Biochemist: The target is a DUF7668 domain-containing protein from the unclassified Microgenomates group.

Target sequence: MLIALDQTVAEKIESAIRSIENELVNENYEKVVALTKDSRLTAKDVETALKNYSGKVTVAPGRVFDILEAIEISNFNPKAWAIDYDLWIDGKRSDLTLSLTVSFVGDETISSINNLHIL

Starting minibinder: MRREVYEQIKSEMVKALKQGKDESSLEEFEKRAKEILSKNGLENDPEFQYTIEDMLDILRIVFSQ

Predicted complex (target, then binder):
């Protein structure tokens, strides 16, 4: 649960997810990947996953972050959190899930996309 | 059910992260994850195979450090 984390960590994770979400809403798939480091998916992979899914990505309501789970990978260097974020499609929560890892190096938030998949 | 199966496998990864100490923890995770897939008829599903390999890669890094 994001609300169980330090407030600064939770805010940074939410901000990282929102940055990716907004570029997905705008269909800027190159920018989605450019926001990340060492992602397992290319911009084409992200585009393909969304084109195979009916509808358009929309911004999720803020309350989703109240219940969002973040798994701490505490022995990872740098320390990281694994997150599964359900995209919202046409204003409704979908089964198309963005799996990502978020870590912090100094003041920098680093995101990596592990998968974009139907769950 | 894909979501339910995914959550069960994720629970096994969380156990390994919290309680694991070495390579035997990776072996136990992989065994339990494959049992979950087999019980659900998903042992040959390529997305779940990818998911397990991704989780194993994370666990290998954690336990090699």
């Amino acid at each position: 649960m994001l609300i169980a984390l330090d407030q600064t960590v939770a805010e940074k994770i939410e901000s990282a997810i929102r940055s990716i979400e907004n570029e997905l809403v705008n269909e800027n798939y190159e920018k989605v990947v450019a926001l990340t480091k060492d992602s397992r998916l290319t911009a084409k992979d992200v585009e393909t996953a969304l084109k195979n899914y009916s509808g358009k990505v929309t911004v999720a309501p803020g309350r989703v972050f109240d219940i969002l789970e973040a798994i701490e990978i505490s022995n990872f260097n740098p320390k990281a959190w694994a997150i599964d974020y359900d995209l919202w499609i046409d204003g409704k929560r979908s089964d198309l899930t963005l799996s990502l890892t978020v870590s912090f190096v100094g003041d920098e938030t680093i995101s990596s996309i592990n998968n974009l998949h139907i769950l | 059910m894909r979501r339910e199966v995914y959550e069960q496998i994720k629970s096994e990864m969380v156990k390994a992260l919290k309680q694991g100490k070495d390579e035997s923890s990776l072996e136990e995770f992989e065994k339990r994850a494959k049992e979950i897939l087999s019980k659900n008829g998903l042992e040959n599903d390529p997305e779940f195979q990818y998911t397990i390999e991704d989780m194993l890669d994370i666990l290998r890094i954690v336990f090699s450090q």

Structural biologist: All the structures and outcomes we discuss are computational predictions, not laboratory measurements.

Biochemist: The first mutant is Y50->F + T51->D, in the binder's third helix. Y50 rests against the target's R40 and N115 and hydrogen-bonds to the N114 backbone, while T51 only grazes target H117. What happens?

Structural biologist: It comes out ahead in the prediction and becomes the baseline. F50 gives up the hydrogen bond but keeps the other contacts and adds target L41. D51 hydrogen-bonds to the target's N115 and H117. A greasier ring beside leucine and a good acceptor beside polar strand residues both make sense, though I can't divide the credit.

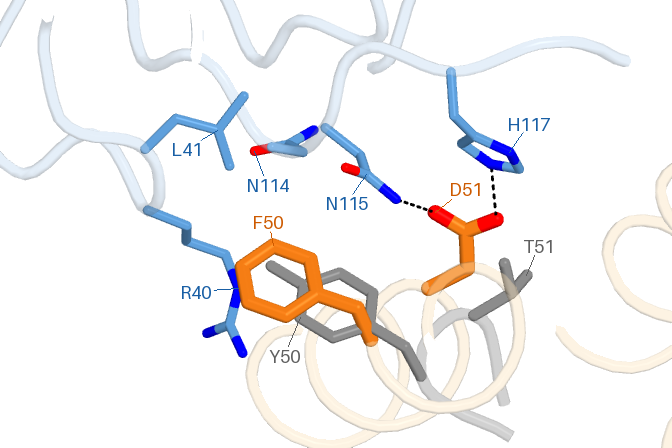
Y50->F + T51->D near target R40, L41, N114, N115 and H117, with old side chains gray, new ones orange and target residues blue. Dashes in these pictures mark polar contacts in a single prediction; the description keeps to bonds found in a majority of the models.

Biochemist: Next is E47->N, on the same helix. E47 touches target H117 and hydrogen-bonds to target N115 through both side chain and backbone.

Structural biologist: Computed binding goes up, so N47 is kept. The backbone bond and H117 contact survive, the side-chain bond goes, and binder F48 now meets H117. Perhaps a shorter, neutral residue sits more easily near the acidic D51.

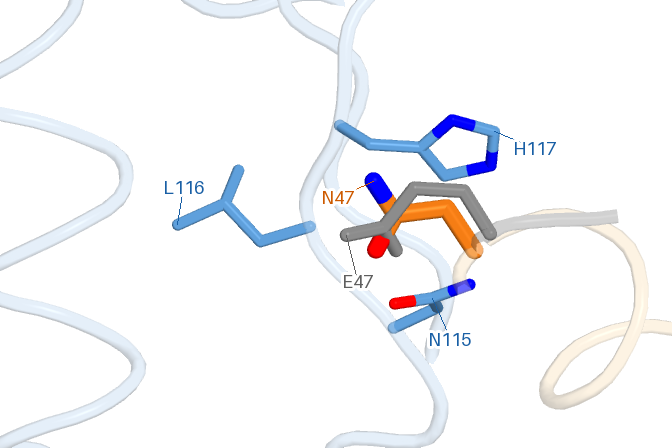
E47->N beside target N115, L116 and H117.

Biochemist: What about Y6->L + E53->D + D57->H? Y6, in helix one, hydrogen-bonds to target D84 and touches L119. In helix three, E53 skims the target's R40 and D57 forms a salt bridge with it.

Structural biologist: That mutant falls far behind in the prediction. L6 retains only L119, D53 still skims R40, and H57 touches R40 without a salt bridge. Losing polar partners on both helices is a plausible cause.

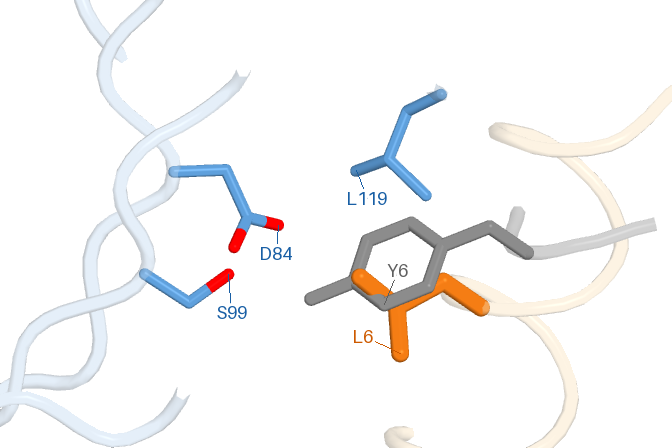
Y6->L with target D84, S99 and L119.

Biochemist: And R3->T? This first-helix arginine forms a salt bridge with target D86, hydrogen-bonds to T97 and leans on L119, although the target's positive R93 is close.

Structural biologist: Computed binding drops sharply, and the binder has no reliable placement. Threonine is short and uncharged, so it presumably cannot replace arginine's hold on those strands.

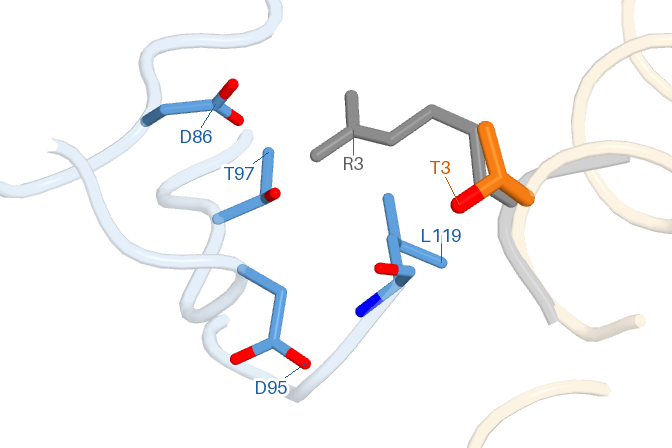
R3->T with target D86, D95, T97 and L119.

Biochemist: How does R3->K fare, starting from those same contacts?

Structural biologist: It comes out behind in the prediction, though less than threonine. Lysine preserves the target D86 salt bridge and L119 contact but misses T97. That suggests charge and length do part of the job, and arginine's branched tip adds useful hydrogen bonding.

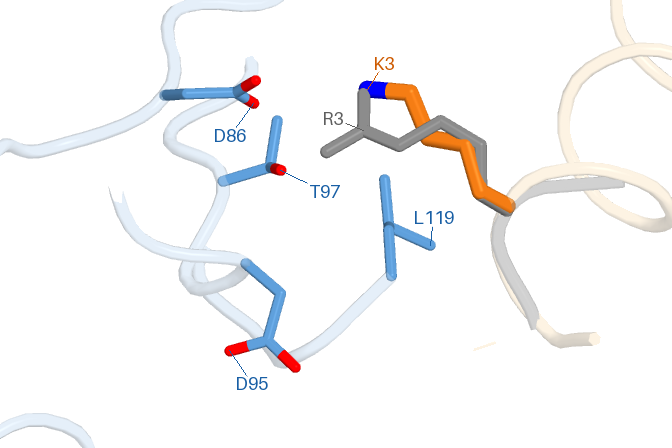
R3->K with target D86, D95, T97 and L119.

Biochemist: Now R3->A + D51->N. R3 holds the target's D86, T97 and L119, and D51 hydrogen-bonds to its N115 and H117.

Structural biologist: Computed binding goes down steeply, with no trustworthy arrangement of the complex. Given the threonine result, losing R3 could be enough, so this says little about N51.

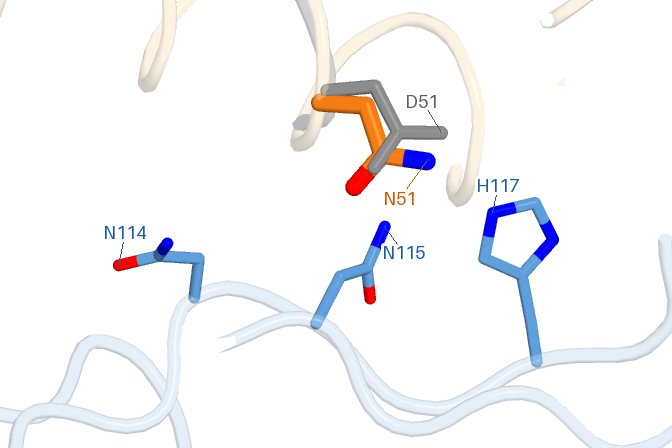
D51->N, laid onto the earlier design's pose, with target N114, N115 and H117.

Biochemist: Take F48->T + E53->W, both in helix three. F48 lies against the target's H117 and L119, and E53 brushes its R40.

Structural biologist: The prediction puts this far behind and cannot place it with confidence. Threonine may leave a gap where the ring was, or tryptophan may be too bulky. The pair doesn't tell us which.

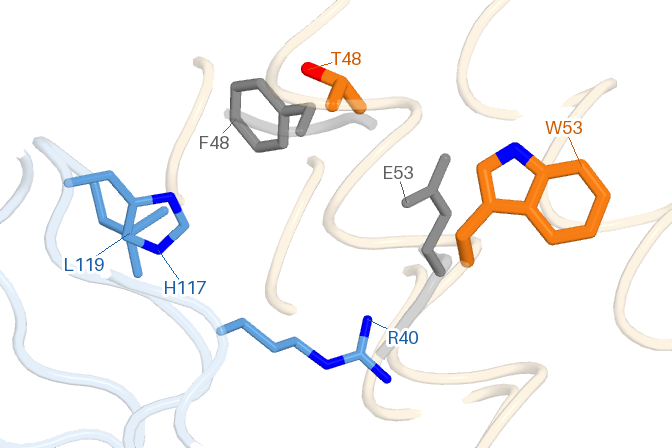
F48->T + E53->W with target R40, H117 and L119.

Biochemist: Then Q49->L, at a third-helix position with no consistent target contact?

Structural biologist: This one comes out ahead in the prediction and is the new baseline. L49 makes no consistent contact either, so the interface doesn't explain it. Leucine favors helices and might steady the binder, but that is a guess.

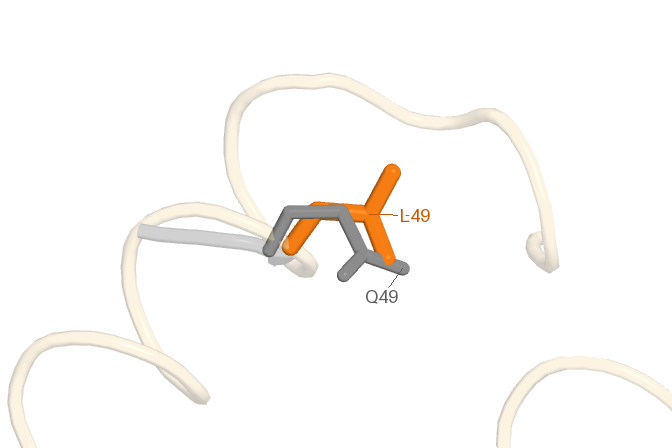
Q49->L, with no target residue near enough to draw.

Biochemist: What does V62->A do? V62, near the end of helix three, touches the target's loop residues N75 and F76.

Structural biologist: Computed binding is essentially unchanged, and V62 stays. Alanine reaches the same residues, so valine's extra bulk seems unnecessary.

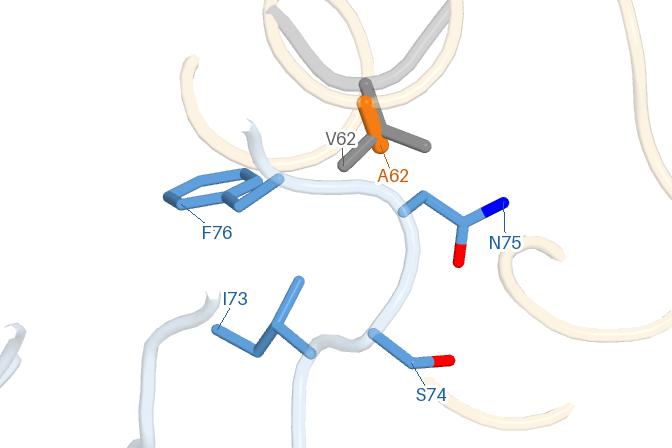
V62->A beside target I73, S74, N75 and F76.

Biochemist: And N40->H in the binder's second helix, where the asparagine has no lasting target contact?

Structural biologist: It is about level in the prediction, so the baseline stands. Histidine finds no partner on the target either.

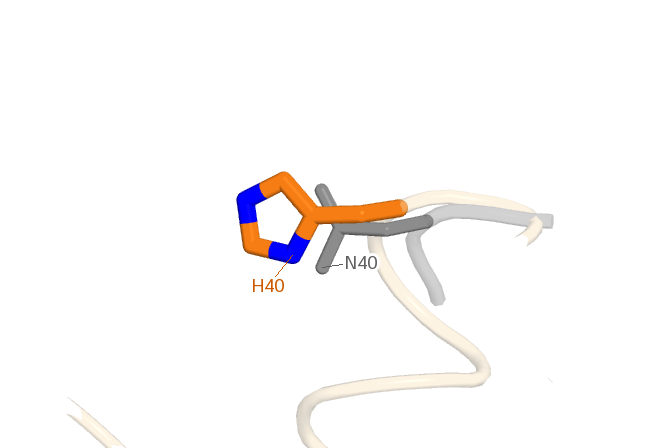
Binder N40->H, with no target residue near enough to draw.

Biochemist: Consider D51->N + V62->L. D51 bonds to the target's N115 and H117, and V62 touches its N75 and F76.

Structural biologist: Computed binding falls a long way, leaving no dependable pose. Asparagine removes a charge and swaps an acceptor oxygen for a donor group, which might upset those bonds. But leucine might also crowd the loop, and D51->N is never tested alone.

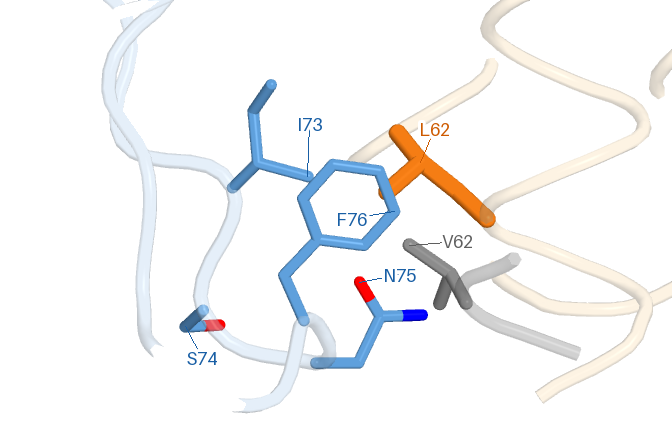
V62->L beside target I73, S74, N75 and F76.

Biochemist: Next, S11->E + L17->Q + D54->N. In helix one, S11 has no regular target contact and L17 grazes target I73. D54, in helix three, touches target N114 and forms a salt bridge with R40.

Structural biologist: The mutant comes out ahead in the prediction, and all three carry forward. E11 has no regular contact either. Q17 meets the target's I73 and S74 and hydrogen-bonds to the S74 backbone. N54 loses the salt bridge but stays against R40 and bonds to the N114 backbone. Binder Y6 also gains a bond to target S99. Amides can donate hydrogen bonds to exposed backbone, which may be the benefit, though no substitution is isolated.

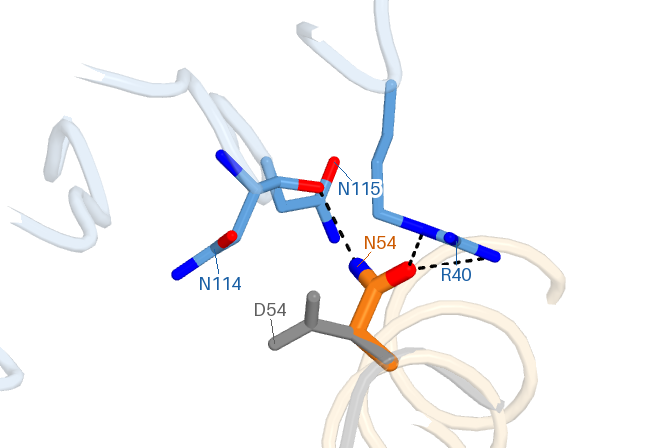
D54->N with target R40, N114 and N115.

Biochemist: How about M13->F + E53->R, in helices one and three? Neither old residue holds a steady target contact in this baseline.

Structural biologist: Computed binding rises, making this the baseline. F13 has no steady target contact, and R53 lies near the target's R40, where like charges should repel. The contacts don't explain the gain.

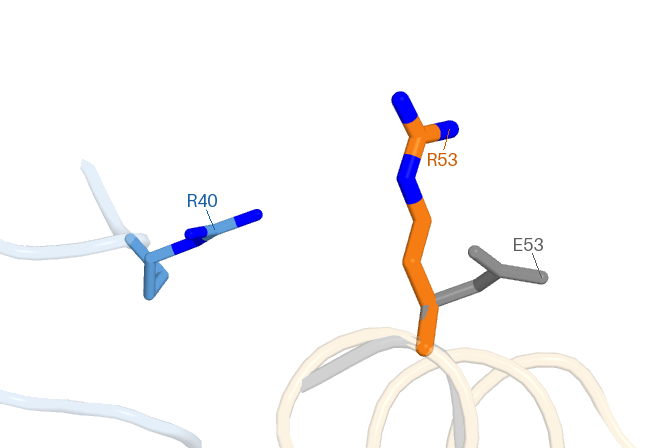
E53->R near target R40.

Biochemist: Now R2->W + Y6->F + D57->T. R2, at the start of helix one, hydrogen-bonds to target H117 and the I118 backbone, and touches I118 and L119. Y6 bonds to target D84 and S99, and D57 pairs with R40.

Structural biologist: It lands far behind in the prediction. W2 still touches the target's I118 and L119, and F6 its D84 and L119, but their hydrogen bonds vanish. T57 scarcely reaches R40. Nonpolar contact apparently cannot make up for the combined polar losses.

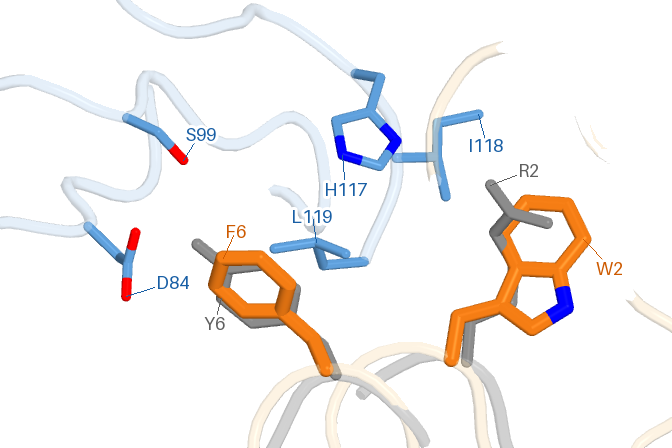
R2->W + Y6->F with target D84, S99, H117, I118 and L119.

Biochemist: What of N47->L + F50->N + D51->V? N47 and D51 engage the target's N115 and H117, and F50 covers its R40, L41 and N115.

Structural biologist: Computed binding goes down heavily. All three new residues make only glancing contact, and binder R2 and F48 lose their hold on target H117. Putting greasy groups at polar sites and an amide in the ring's place probably loosens the whole patch.

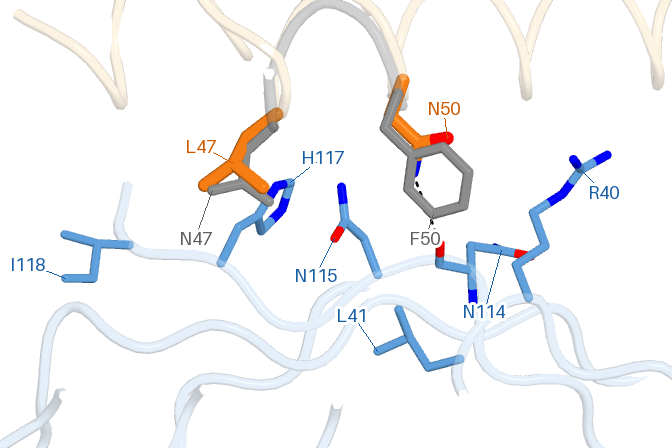
F50->N + N47->L with target R40, L41, N114, N115, H117 and I118.

Biochemist: Then Q17->E + Q65->K. Q17 bonds to the target's S74 backbone. Q65, the binder's last residue, touches target F76 and N77 and bonds to the N77 backbone.

Structural biologist: The prediction shows no real difference, so the baseline holds. E17 keeps the S74 bond and adds bonds to target N75, while K65 retains only a touch on N77. Gains and losses may cancel, or this edge may simply be tolerant.

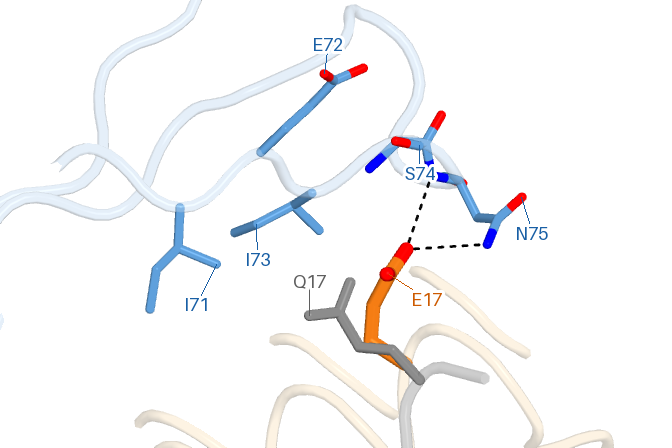
Q17->E beside target I71, E72, I73, S74 and N75.

Biochemist: And I61->L, where the third-helix isoleucine sits against target F76?

Structural biologist: Computed binding stays about the same, and I61 remains. Leucine meets F76 too, so either hydrophobic shape seems to serve.

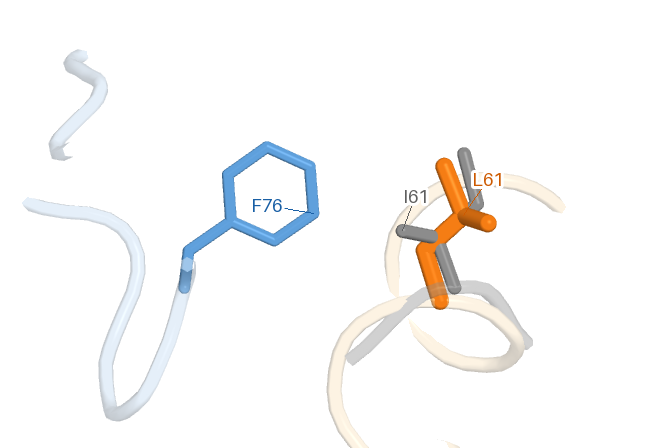
I61->L against target F76.

Biochemist: What happens with R2->F + N47->F? R2 bonds to target H117 and the I118 backbone. N47 touches H117, and its backbone bonds to target N115.

Structural biologist: That comes out behind in the prediction. F47 preserves the asparagine's contacts, whereas F2 lies against the target's I118 and L119 without hydrogen bonds. Binder F50 also loses target L41. I suspect position 2, but cannot exclude 47.

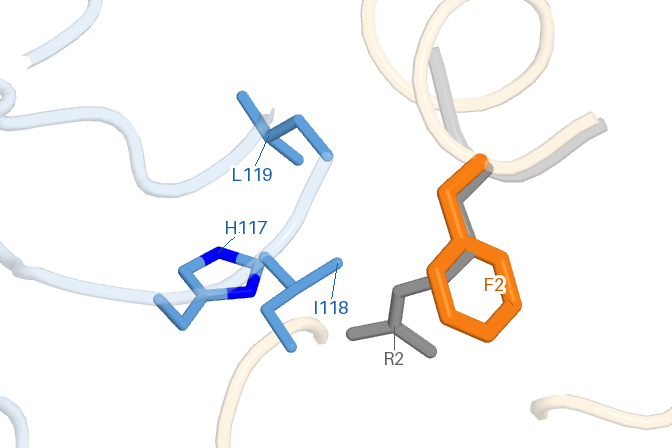
R2->F with target H117, I118 and L119.

Biochemist: And R2->H + Y6->F? R2 has those bonds to target H117 and I118, and Y6 bonds to target D84 and S99.

Structural biologist: Computed binding goes down here as well. H2 touches only target L119, F6 keeps D84 and L119 without hydrogen bonds, and binder F50 again loses target L41. Histidine probably lacks arginine's reach, and phenylalanine has no hydroxyl to offer.

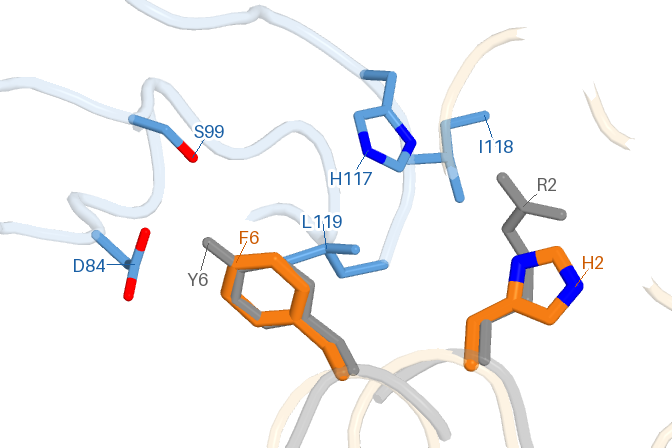
Y6->F + R2->H with target D84, S99, H117, I118 and L119.

Biochemist: Which design is best overall?

Structural biologist: The baseline carrying S11->E + M13->F + L17->Q + E47->N + Q49->L + Y50->F + T51->D + E53->R + D54->N. It comes out far ahead of the start in the prediction, with a confidently modelled interface.

Final sequence: MRREVYEQIKEEFVKAQKQGKDESSLEEFEKRAKEILSKNGLENDPNFLFDIRNMLDILRIVFSQ

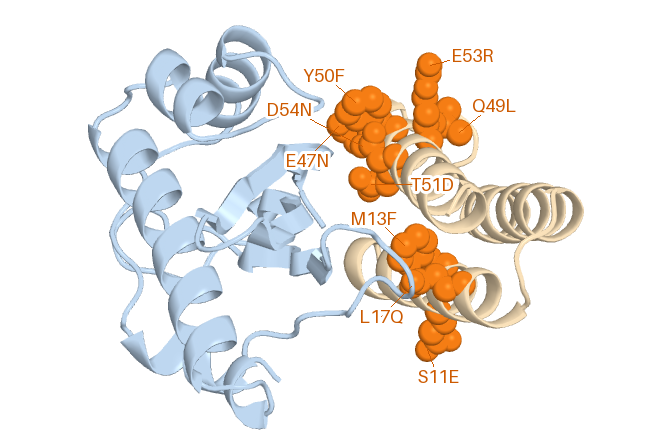
The final complex, with the target pale blue, the binder pale orange and side chains that differ from the start as orange spheres.

Biochemist: So what does this target want from a binder?

Structural biologist: On helix one, the predictions favor long, hydrogen-bonding side chains facing the target's strands. The clearest case is binder R3, reaching target D86 and T97, where even lysine falls short. Binder R2 bonds to H117 and the I118 backbone, and Y6 to D84 and S99, though both are only changed in combination. Binder K10 pairs with target E69 and D84 but is untested.

On helix three, they favor compact polar residues, N47, D51 and N54, along the target's N114, N115 and H117. Beside them, aromatic F48 covers target H117 and L119, F50 covers R40 and L41, and acidic D57 pairs with R40. Of these, only N47 has support from a single substitution. Near target F76, modest hydrophobic residues suffice: isoleucine or leucine at binder position 61, valine or alanine at 62.

The predictions argue against shortening R3, trading the hydrogen-bonding side chains at 2, 6 and 51 for nonpolar ones, or removing the rings at 48 and 50 or the acid at 57, although all but the first warning rest on combined substitutions.